Target, the hydrogenase assembly protein HupF: MCLAIPAQVQEFLEDYLIIADFGRGVKREVSIALLGEELQIGDWILIHTGYAVSKMSPEEAQETLDLWEELWKSEEERNNFLQQS

Starting minibinder, 88 residues: SARMERLRRRHIREYQRLLLESIEEFERWVRRRGRRFSERERRRLRRWKRILRYRYNNMSRYSSDEIVRVVINRGFFPYLALQIKKMQ

Co-folded model of the target and the binder:
């Protein structure tokens, strides 16, 4: 099941693509085509199925990450969850 | 440019499809755990799926913001998190 996960903009690419930093060494290519606003390196974004669906404040991002950390029971569950996003 | 606008619309269309699939996966996941949705929950899920199927099938001019606001930001992800927490 795919959940939405906060990540940070790390690098801009071409054609609406960026590299997003999910923490713990996990970096993935993400589309920002859904967003109508400008982004900067370090901005928090909500990622779902390889798409940035919303810009987030740092506070919103931390709250969302805390929620998911509470729901995961193990490192394996966290890694499986991040792979599916 | 025309190329970039076509590319943007392609991304939006693809995401609309993936979002619909995600809702269907969530429904299966809840059912596999023996939980039944309330009537209100079923109506909400049907409404979201109808919106996504209509927009995808009609190739509407909806912006990414409209899709996100109607389904994602107004309800789906907060609702999903709540349902997962209830199943713990």
């Amino acid at each position: 099941m795919c959940l939405a996960i906060p990540a940070q903009v790390q690098e801009f690419l071409e054609d609406y693509l960026i590299i997003a930093d999910f923490g713990r060494g996990v970096k993935r290519e993400v589309s920002i085509a859904l967003l109508g606003e400008e982004l900067q390196i370090g901005d928090w974004i909500l990622i779902h199925t390889g798409y940035a669906v919303s810009k987030m404040s740092p506070e919103e991002a931390q709250e969302t990450l805390d929620l998911w950390e509470e729901l995961w029971k193990s490192e394996e569950e966290r890694n499986n969850f991040l792979q599916q996003s | 440019s025309a190329r970039m606008e076509r590319l943007r619309r392609r991304h939006i269309r693809e995401y609309q499809r993936l979002l619909l699939e995600s809702i269907e996966e969530f429904e299966r996941w809840v059912r596999r755990r023996g939980r039944r949705f309330s009537e209100r929950e079923r109506r909400r899920l049907r409404r979201w799926k109808r919106i996504l199927r209509y927009r995808y099938n009609n190739m509407s001019r909806y912006s990414s913001d409209e899709i996100v606001r109607v389904v994602i930001n107004r309800g789906f992800f907060p609702y999903l998190a709540l349902q997962i927490k209830k199943m713990q």

The binder met HupF through two helices. Helix 1 ran from target Asp15 and Tyr16, past the Ala33–Leu34 loop and strand residues His48, Tyr51 and Val53, to target Met1. Helix 3 also covered target Val53 and reached the helix bearing target Leu67, Trp68 and Leu71.

All structures and outcomes here were computed, and none was confirmed by experiment. Each design was compared with the template, meaning the best design up to that point.

## Design 1: Leu7 and Arg8

The swaps p.Leu7Ile/p.Arg8Tyr were predicted to be severely damaging. Binder Leu7 had rested against target Asp15 and Tyr16, while binder Arg8 lay on target Tyr16 and hydrogen-bonded to the backbone of target Ala33. The variant could not be placed reliably, perhaps because tyrosine cannot mimic arginine's flexible hydrogen bonding, although either swap could have been responsible.

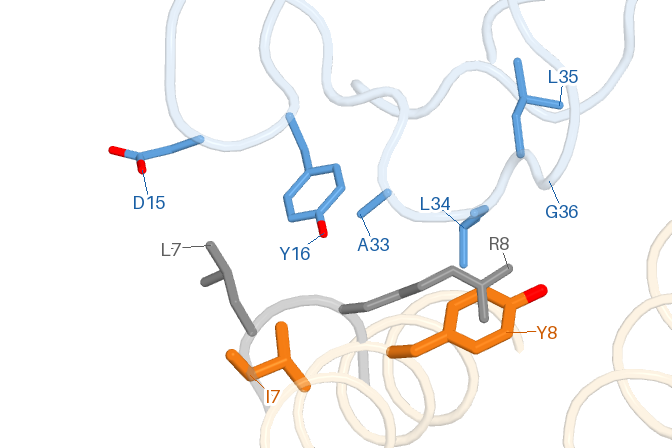
Binder p.Leu7Ile/p.Arg8Tyr is shown with old side chains in gray, new ones in orange, and target residues including Asp15, Tyr16 and Ala33 in blue. These views use one predicted model apiece and draw its polar contacts as dashes; only those that persist from model to model count as bonds in the text.

## Design 2: Tyr15 and Leu19

With p.Tyr15Leu/p.Leu19Ala, predicted binding was much weaker. Binder Tyr15 had nestled among target Leu34, His48, Tyr51 and Val53, hydrogen-bonding to the histidine, which binder Leu19 only grazed. No dependable complex emerged, and losing the aromatic ring seemed the likelier cause.

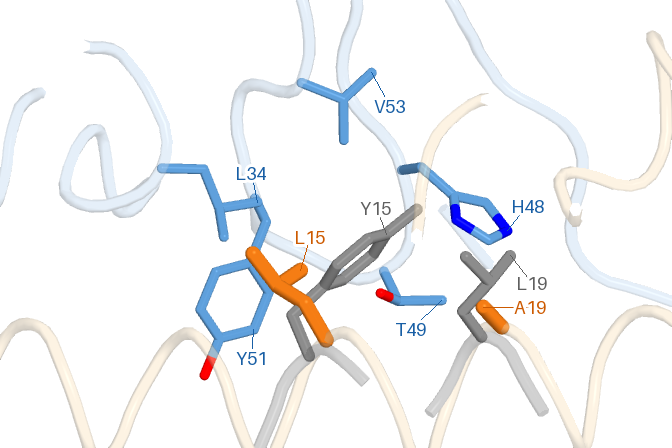
Binder p.Tyr15Leu/p.Leu19Ala is shown beside target Leu34, His48, Tyr51 and Val53.

## Design 3: Val68 and Val71

The pair p.Val68Ala/p.Val71Ala was predicted to boost binding, and it became the template. In helix 3, position 68 exchanged target Val53 for target Leu34, which the previously unengaged position 71 now brushed. Binder Ile72 also reached that leucine, and binder Arg8 gained a hydrogen bond to the backbone of target Leu35. Smaller side chains may have let the binder settle closer to this loop.

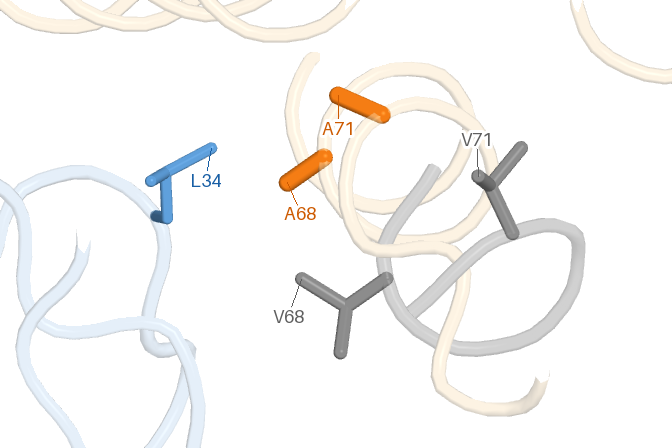
Binder p.Val68Ala/p.Val71Ala is shown with target Leu34.

## Design 4: Arg13 and Ser22

Introducing p.Arg13Lys/p.Ser22Asp was expected to reduce affinity sharply. Binder position 13 had no stable partner before or after. Binder Asp22 kept serine's hydrogen bond to target His48 and added one to the backbone of target Cys2. However, binder Ala68 and Ile72 let go of target Leu34, and Ile72 also left target Val53, losses that may have outweighed the gain.

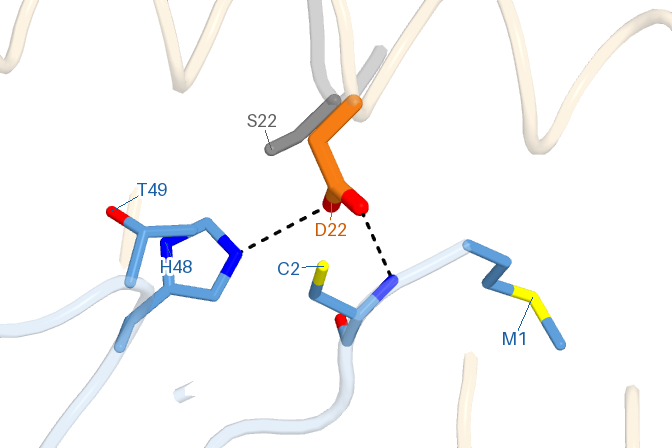
Binder p.Ser22Asp appears beside target Met1, Cys2 and His48.

## Design 5: Met4, Leu7 and Tyr15

The p.Met4Val/p.Leu7Lys/p.Tyr15Arg variant was predicted to bind far more weakly. Binder Met4 and Leu7 had both leaned on target Tyr16, and the new arrangement was too uncertain to read. Replacing the binder's Tyr15 ring with a charge beside hydrophobic target Leu34 and Val53 plausibly contributed.

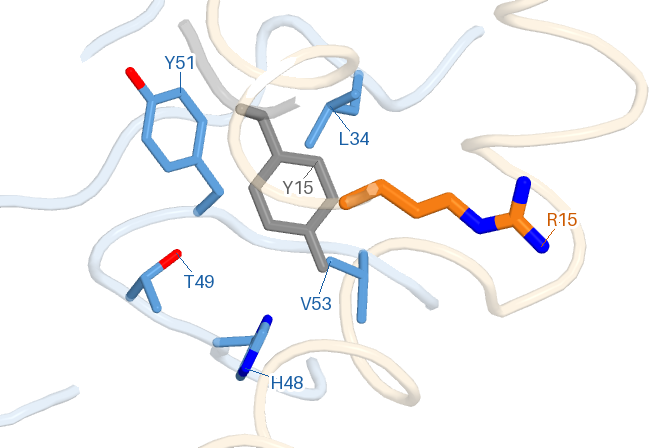
Binder p.Tyr15Arg appears among target Leu34, His48, Tyr51 and Val53.

## Design 6: Arg3 and Arg8

Together, p.Arg3Glu/p.Arg8Leu were predicted to diminish binding greatly. The charge reversal removed a salt bridge to target Asp15, and leucine's side chain could not supply arginine's hydrogen bonds to the backbone of target Ala33 and Leu35. Neither new residue held a contact, and the binder docked differently.

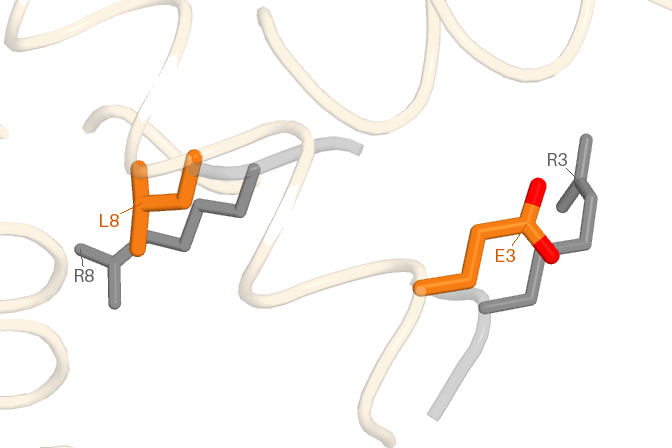
Binder p.Arg3Glu/p.Arg8Leu is shown with no target residue near enough to draw.

## Design 7: Arg8, Glu14 and Ile72

Predicted binding was far weaker for p.Arg8Phe/p.Glu14Met/p.Ile72Tyr. Binder Glu14 had touched target Tyr51, and binder Ile72 had fitted against target Leu34 and Val53. Without a trustworthy structure, the loss of arginine's hydrogen bonds and crowding by the larger tyrosine remained only possible explanations.

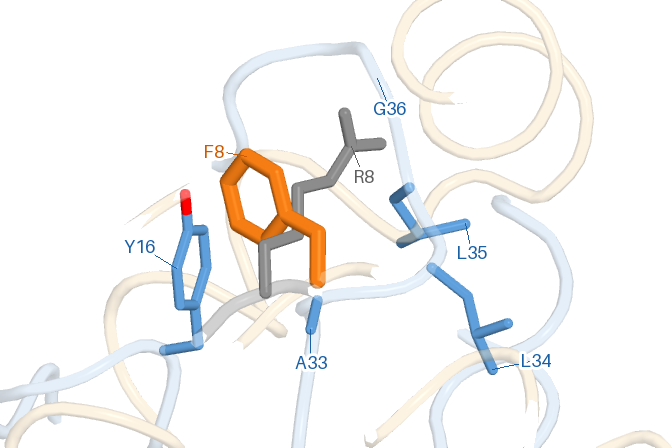
Binder p.Arg8Phe is drawn with target Tyr16, Ala33 and Leu35.

## Design 8: Met4 and Phe77

The swaps p.Met4Leu/p.Phe77Asn were expected to reduce affinity. Binder Leu4 replaced methionine's packing against target Tyr16 with a backbone hydrogen bond and also touched target Asp15. Binder Phe77 had covered target Ala4, His48 and Val53, whereas the small, polar asparagine engaged nothing, probably the costlier change.

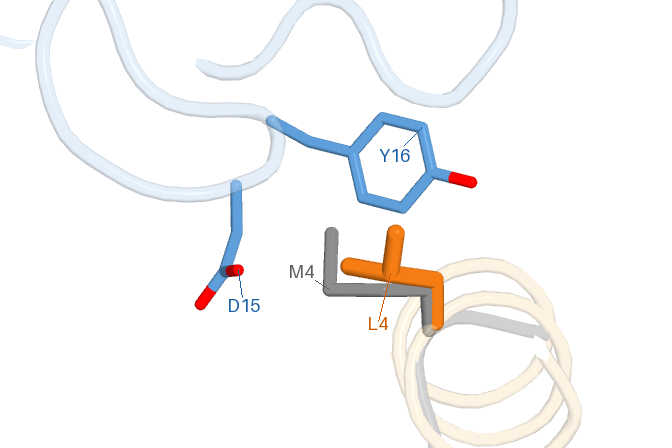
Binder p.Met4Leu is drawn with target Asp15 and Tyr16.

## Design 9: Ala68 and Phe77

Combining p.Ala68Gly/p.Phe77Asp was predicted to be highly damaging. Glycine lost target Leu34, and aspartate lost all of phenylalanine's contacts. The binder shifted, its Arg33 forming a salt bridge with target Glu77 and its Tyr79 meeting target Thr64, apparently a poor exchange for the hydrophobic packing.

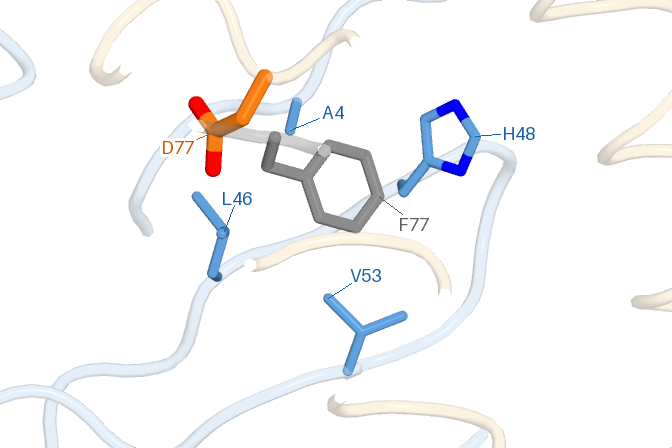
Binder p.Phe77Asp appears with target Ala4, Leu46, His48 and Val53.

## Design 10: Glu14 and Phe26

With p.Glu14Met/p.Phe26His, the binder was predicted to bind much more weakly. Its Glu14 had contacted target Tyr51 and its Phe26 target Met1, but the variant's placement was unresolved. The more polar histidine may suit the target methionine poorly, though neither swap was tested alone.

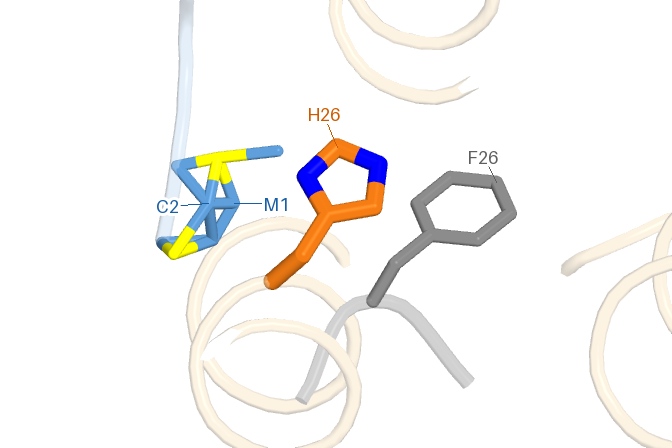
Binder p.Phe26His is shown near target Met1 and Cys2.

## Design 11: Gln16, Ser22 and Glu25

The set p.Gln16Ile/p.Ser22Asp/p.Glu25Asp was predicted to be advantageous and was carried into the template. Binder Asp22 kept the hydrogen bond to target His48, lay against target Met1 and Cys2, and bonded to the latter's backbone, a natural role for a carboxylate. Binder Asp25 met target Met1 more fully than glutamate had, while position 16 stayed off the interface. Unlike in design 4, helix 3 kept its contacts, suggesting that the value of Asp22 depended on context.

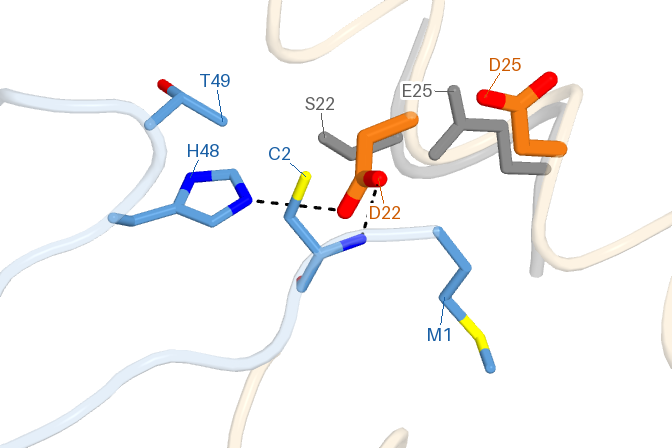
Binder p.Ser22Asp/p.Glu25Asp is shown beside target Met1, Cys2 and His48.

## Design 12: Arg8 and Phe77

The pair p.Arg8Trp/p.Phe77Val was predicted to diminish binding drastically, and no credible complex formed. Tryptophan probably could not reproduce arginine's bonds to the target loop, and valine may have been too short to span target Ala4, Leu46 and His48 as phenylalanine had.

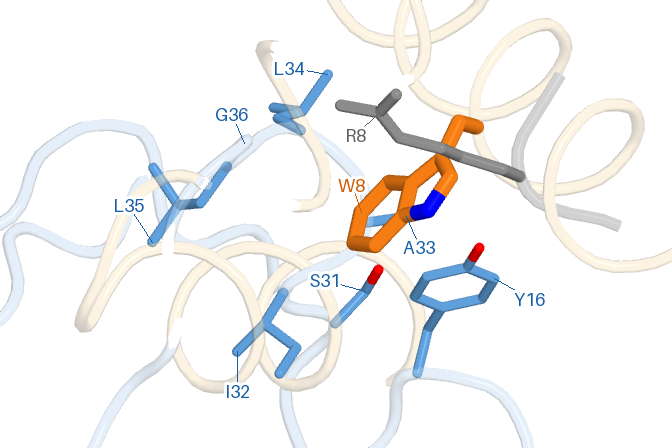
Binder p.Arg8Trp appears with target Tyr16, Ala33 and Leu35.

## Design 13: Gly75 and Lys86

The swaps p.Gly75Val/p.Lys86Ile were expected to enhance affinity, and both joined the template. Neither position engaged HupF before or after, so the effect was presumably indirect, perhaps through a stiffer helix 3 without glycine. Binder Phe76 took over target Ala4 from binder Phe77, binder Glu14 met target Tyr51, and binder His11 bonded to the backbone of target Asp15. Meanwhile, binder Asp25 lost target Met1, and binder Arg74 lost its hydrogen bond to target Ser54.

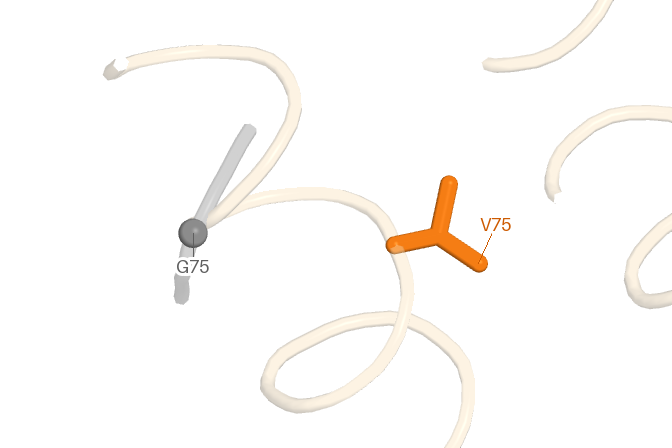
Binder p.Gly75Val is shown with no target residue within drawing range.

## Design 14: Glu14, Tyr15 and Asp65

The combination p.Glu14Ile/p.Tyr15Phe/p.Asp65Thr was predicted to be tolerated, leaving the template unchanged. Binder Ile14 still contacted target Tyr51, and position 65 lost only a glancing touch with target Gly36. Binder Phe15 gave up target His48 but retained target Leu34, Tyr51 and Val53, suggesting that the ring mattered more than its hydroxyl.

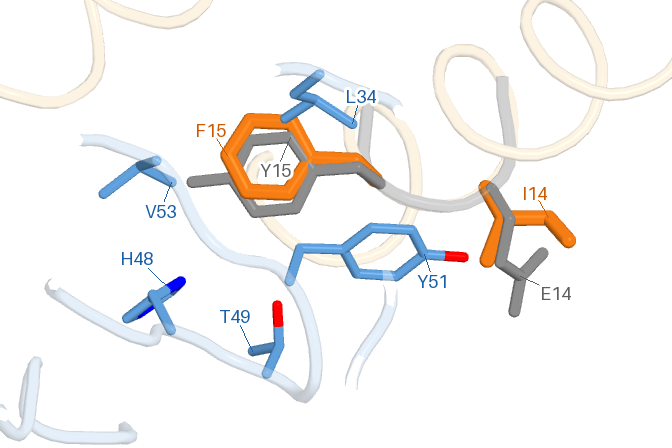
Binder p.Glu14Ile/p.Tyr15Phe is drawn with target Leu34, His48, Tyr51 and Val53.

## Design 15: Arg13 and Ala81

Predicted binding was essentially unchanged by p.Arg13Lys/p.Ala81Leu, and the template stood. Neither the old nor the new residues held a target contact. Binder Lys13 alone was therefore an unlikely explanation for design 4.

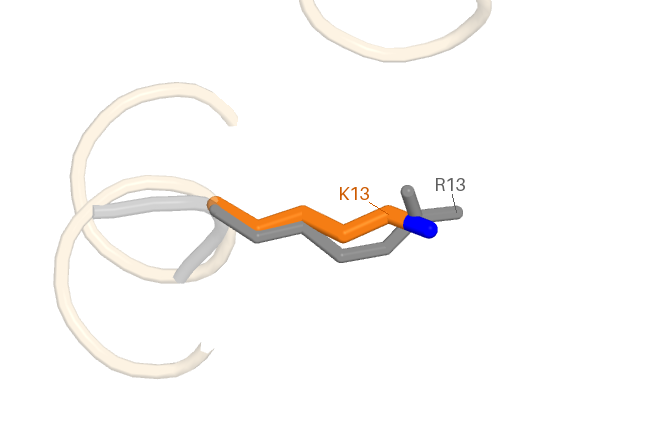
Binder p.Arg13Lys appears with no target residue close enough to include.

## Design 16: Tyr79 and Leu80

The p.Tyr79Asp/p.Leu80Tyr variant was predicted to bind more weakly. Binder position 79 lost a faint contact with target Met1, and position 80 moved from target Trp68 to target Ala4. Binder Phe76 lost target Ala4 and Leu46, possibly displaced by the bulky new tyrosine.

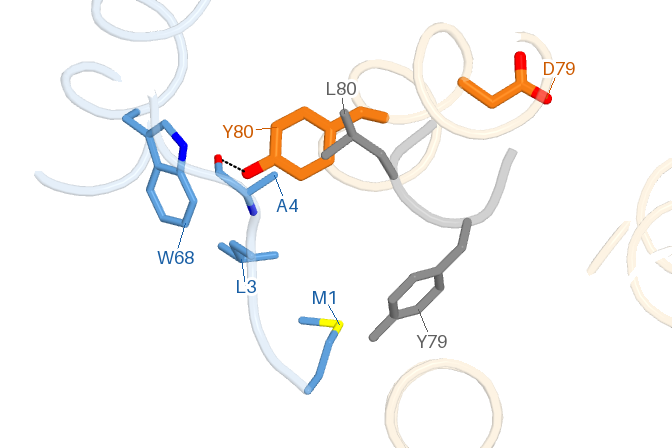
Binder p.Tyr79Asp/p.Leu80Tyr is shown with target Met1, Ala4 and Trp68.

## Design 17: Asp22 and Ile86

The swaps p.Asp22Glu/p.Ile86Tyr were predicted to be neutral and were not kept. The longer binder Glu22 still bonded to the backbone of target Cys2 and reached target Thr49, perhaps offsetting its lost hydrogen bond to target His48. Binder position 86 remained out of contact.

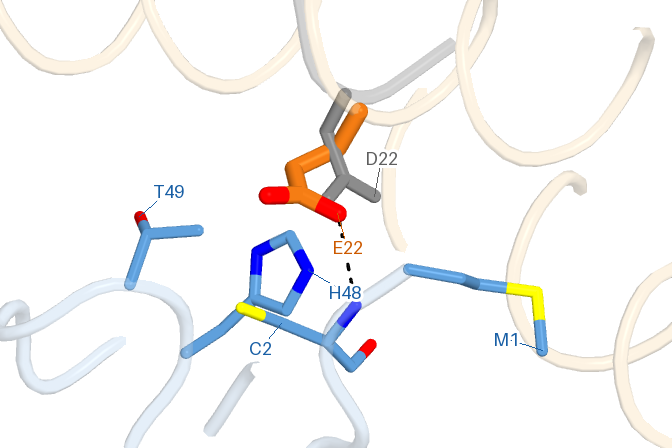
Binder p.Asp22Glu appears beside target Cys2, His48 and Thr49.

## The resulting binder

The best overall was design 13, which carried p.Gln16Ile/p.Ser22Asp/p.Glu25Asp/p.Val68Ala/p.Val71Ala/p.Gly75Val/p.Lys86Ile. Its interface was confidently modelled, and its predicted binding was much stronger than that of the starting binder.

Final sequence: SARMERLRRRHIREYIRLLLEDIEDFERWVRRRGRRFSERERRRLRRWKRILRYRYNNMSRYSSDEIARVAINRVFFPYLALQIKIMQ

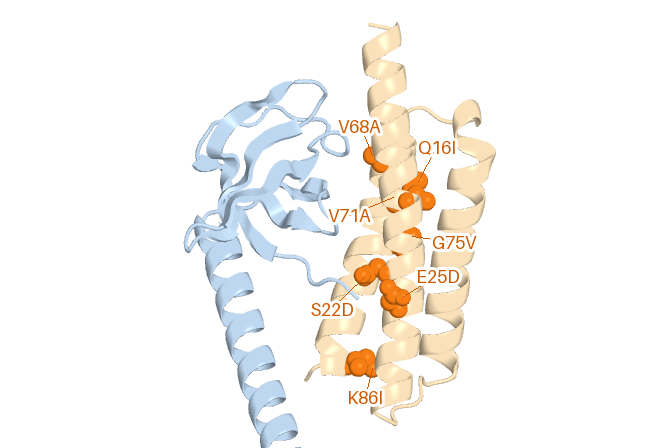
The final complex shows HupF in pale blue, the binder in pale orange, and side chains that differ from the start as orange spheres.

## What HupF wants

On binder helix 1, the predictions favored arginine at 8, bonding to the backbone of target Ala33 and Leu35, and an aromatic ring at 15 against target Leu34, Tyr51 and Val53. In a suitable context, either acidic residue at 22 could engage the backbone of target Cys2, while binder Phe26 and Trp29 covered target Met1.

On helix 3, they favored alanines at 68 and 71 near target Leu34, and hydrophobic packing from binder Ile72, Phe76 and Phe77 across the target strands, with binder Leu80 on target Trp68. Binder Val75 and Ile86 were favored as a pair despite making no direct contact.

The predictions argued against hydrophobic or aromatic replacements for binder Arg8, leucine or arginine at 15, small or polar residues at 77, and aspartate at 79 paired with tyrosine at 80. Because every design combined several swaps, each preference at a single position remained an inference.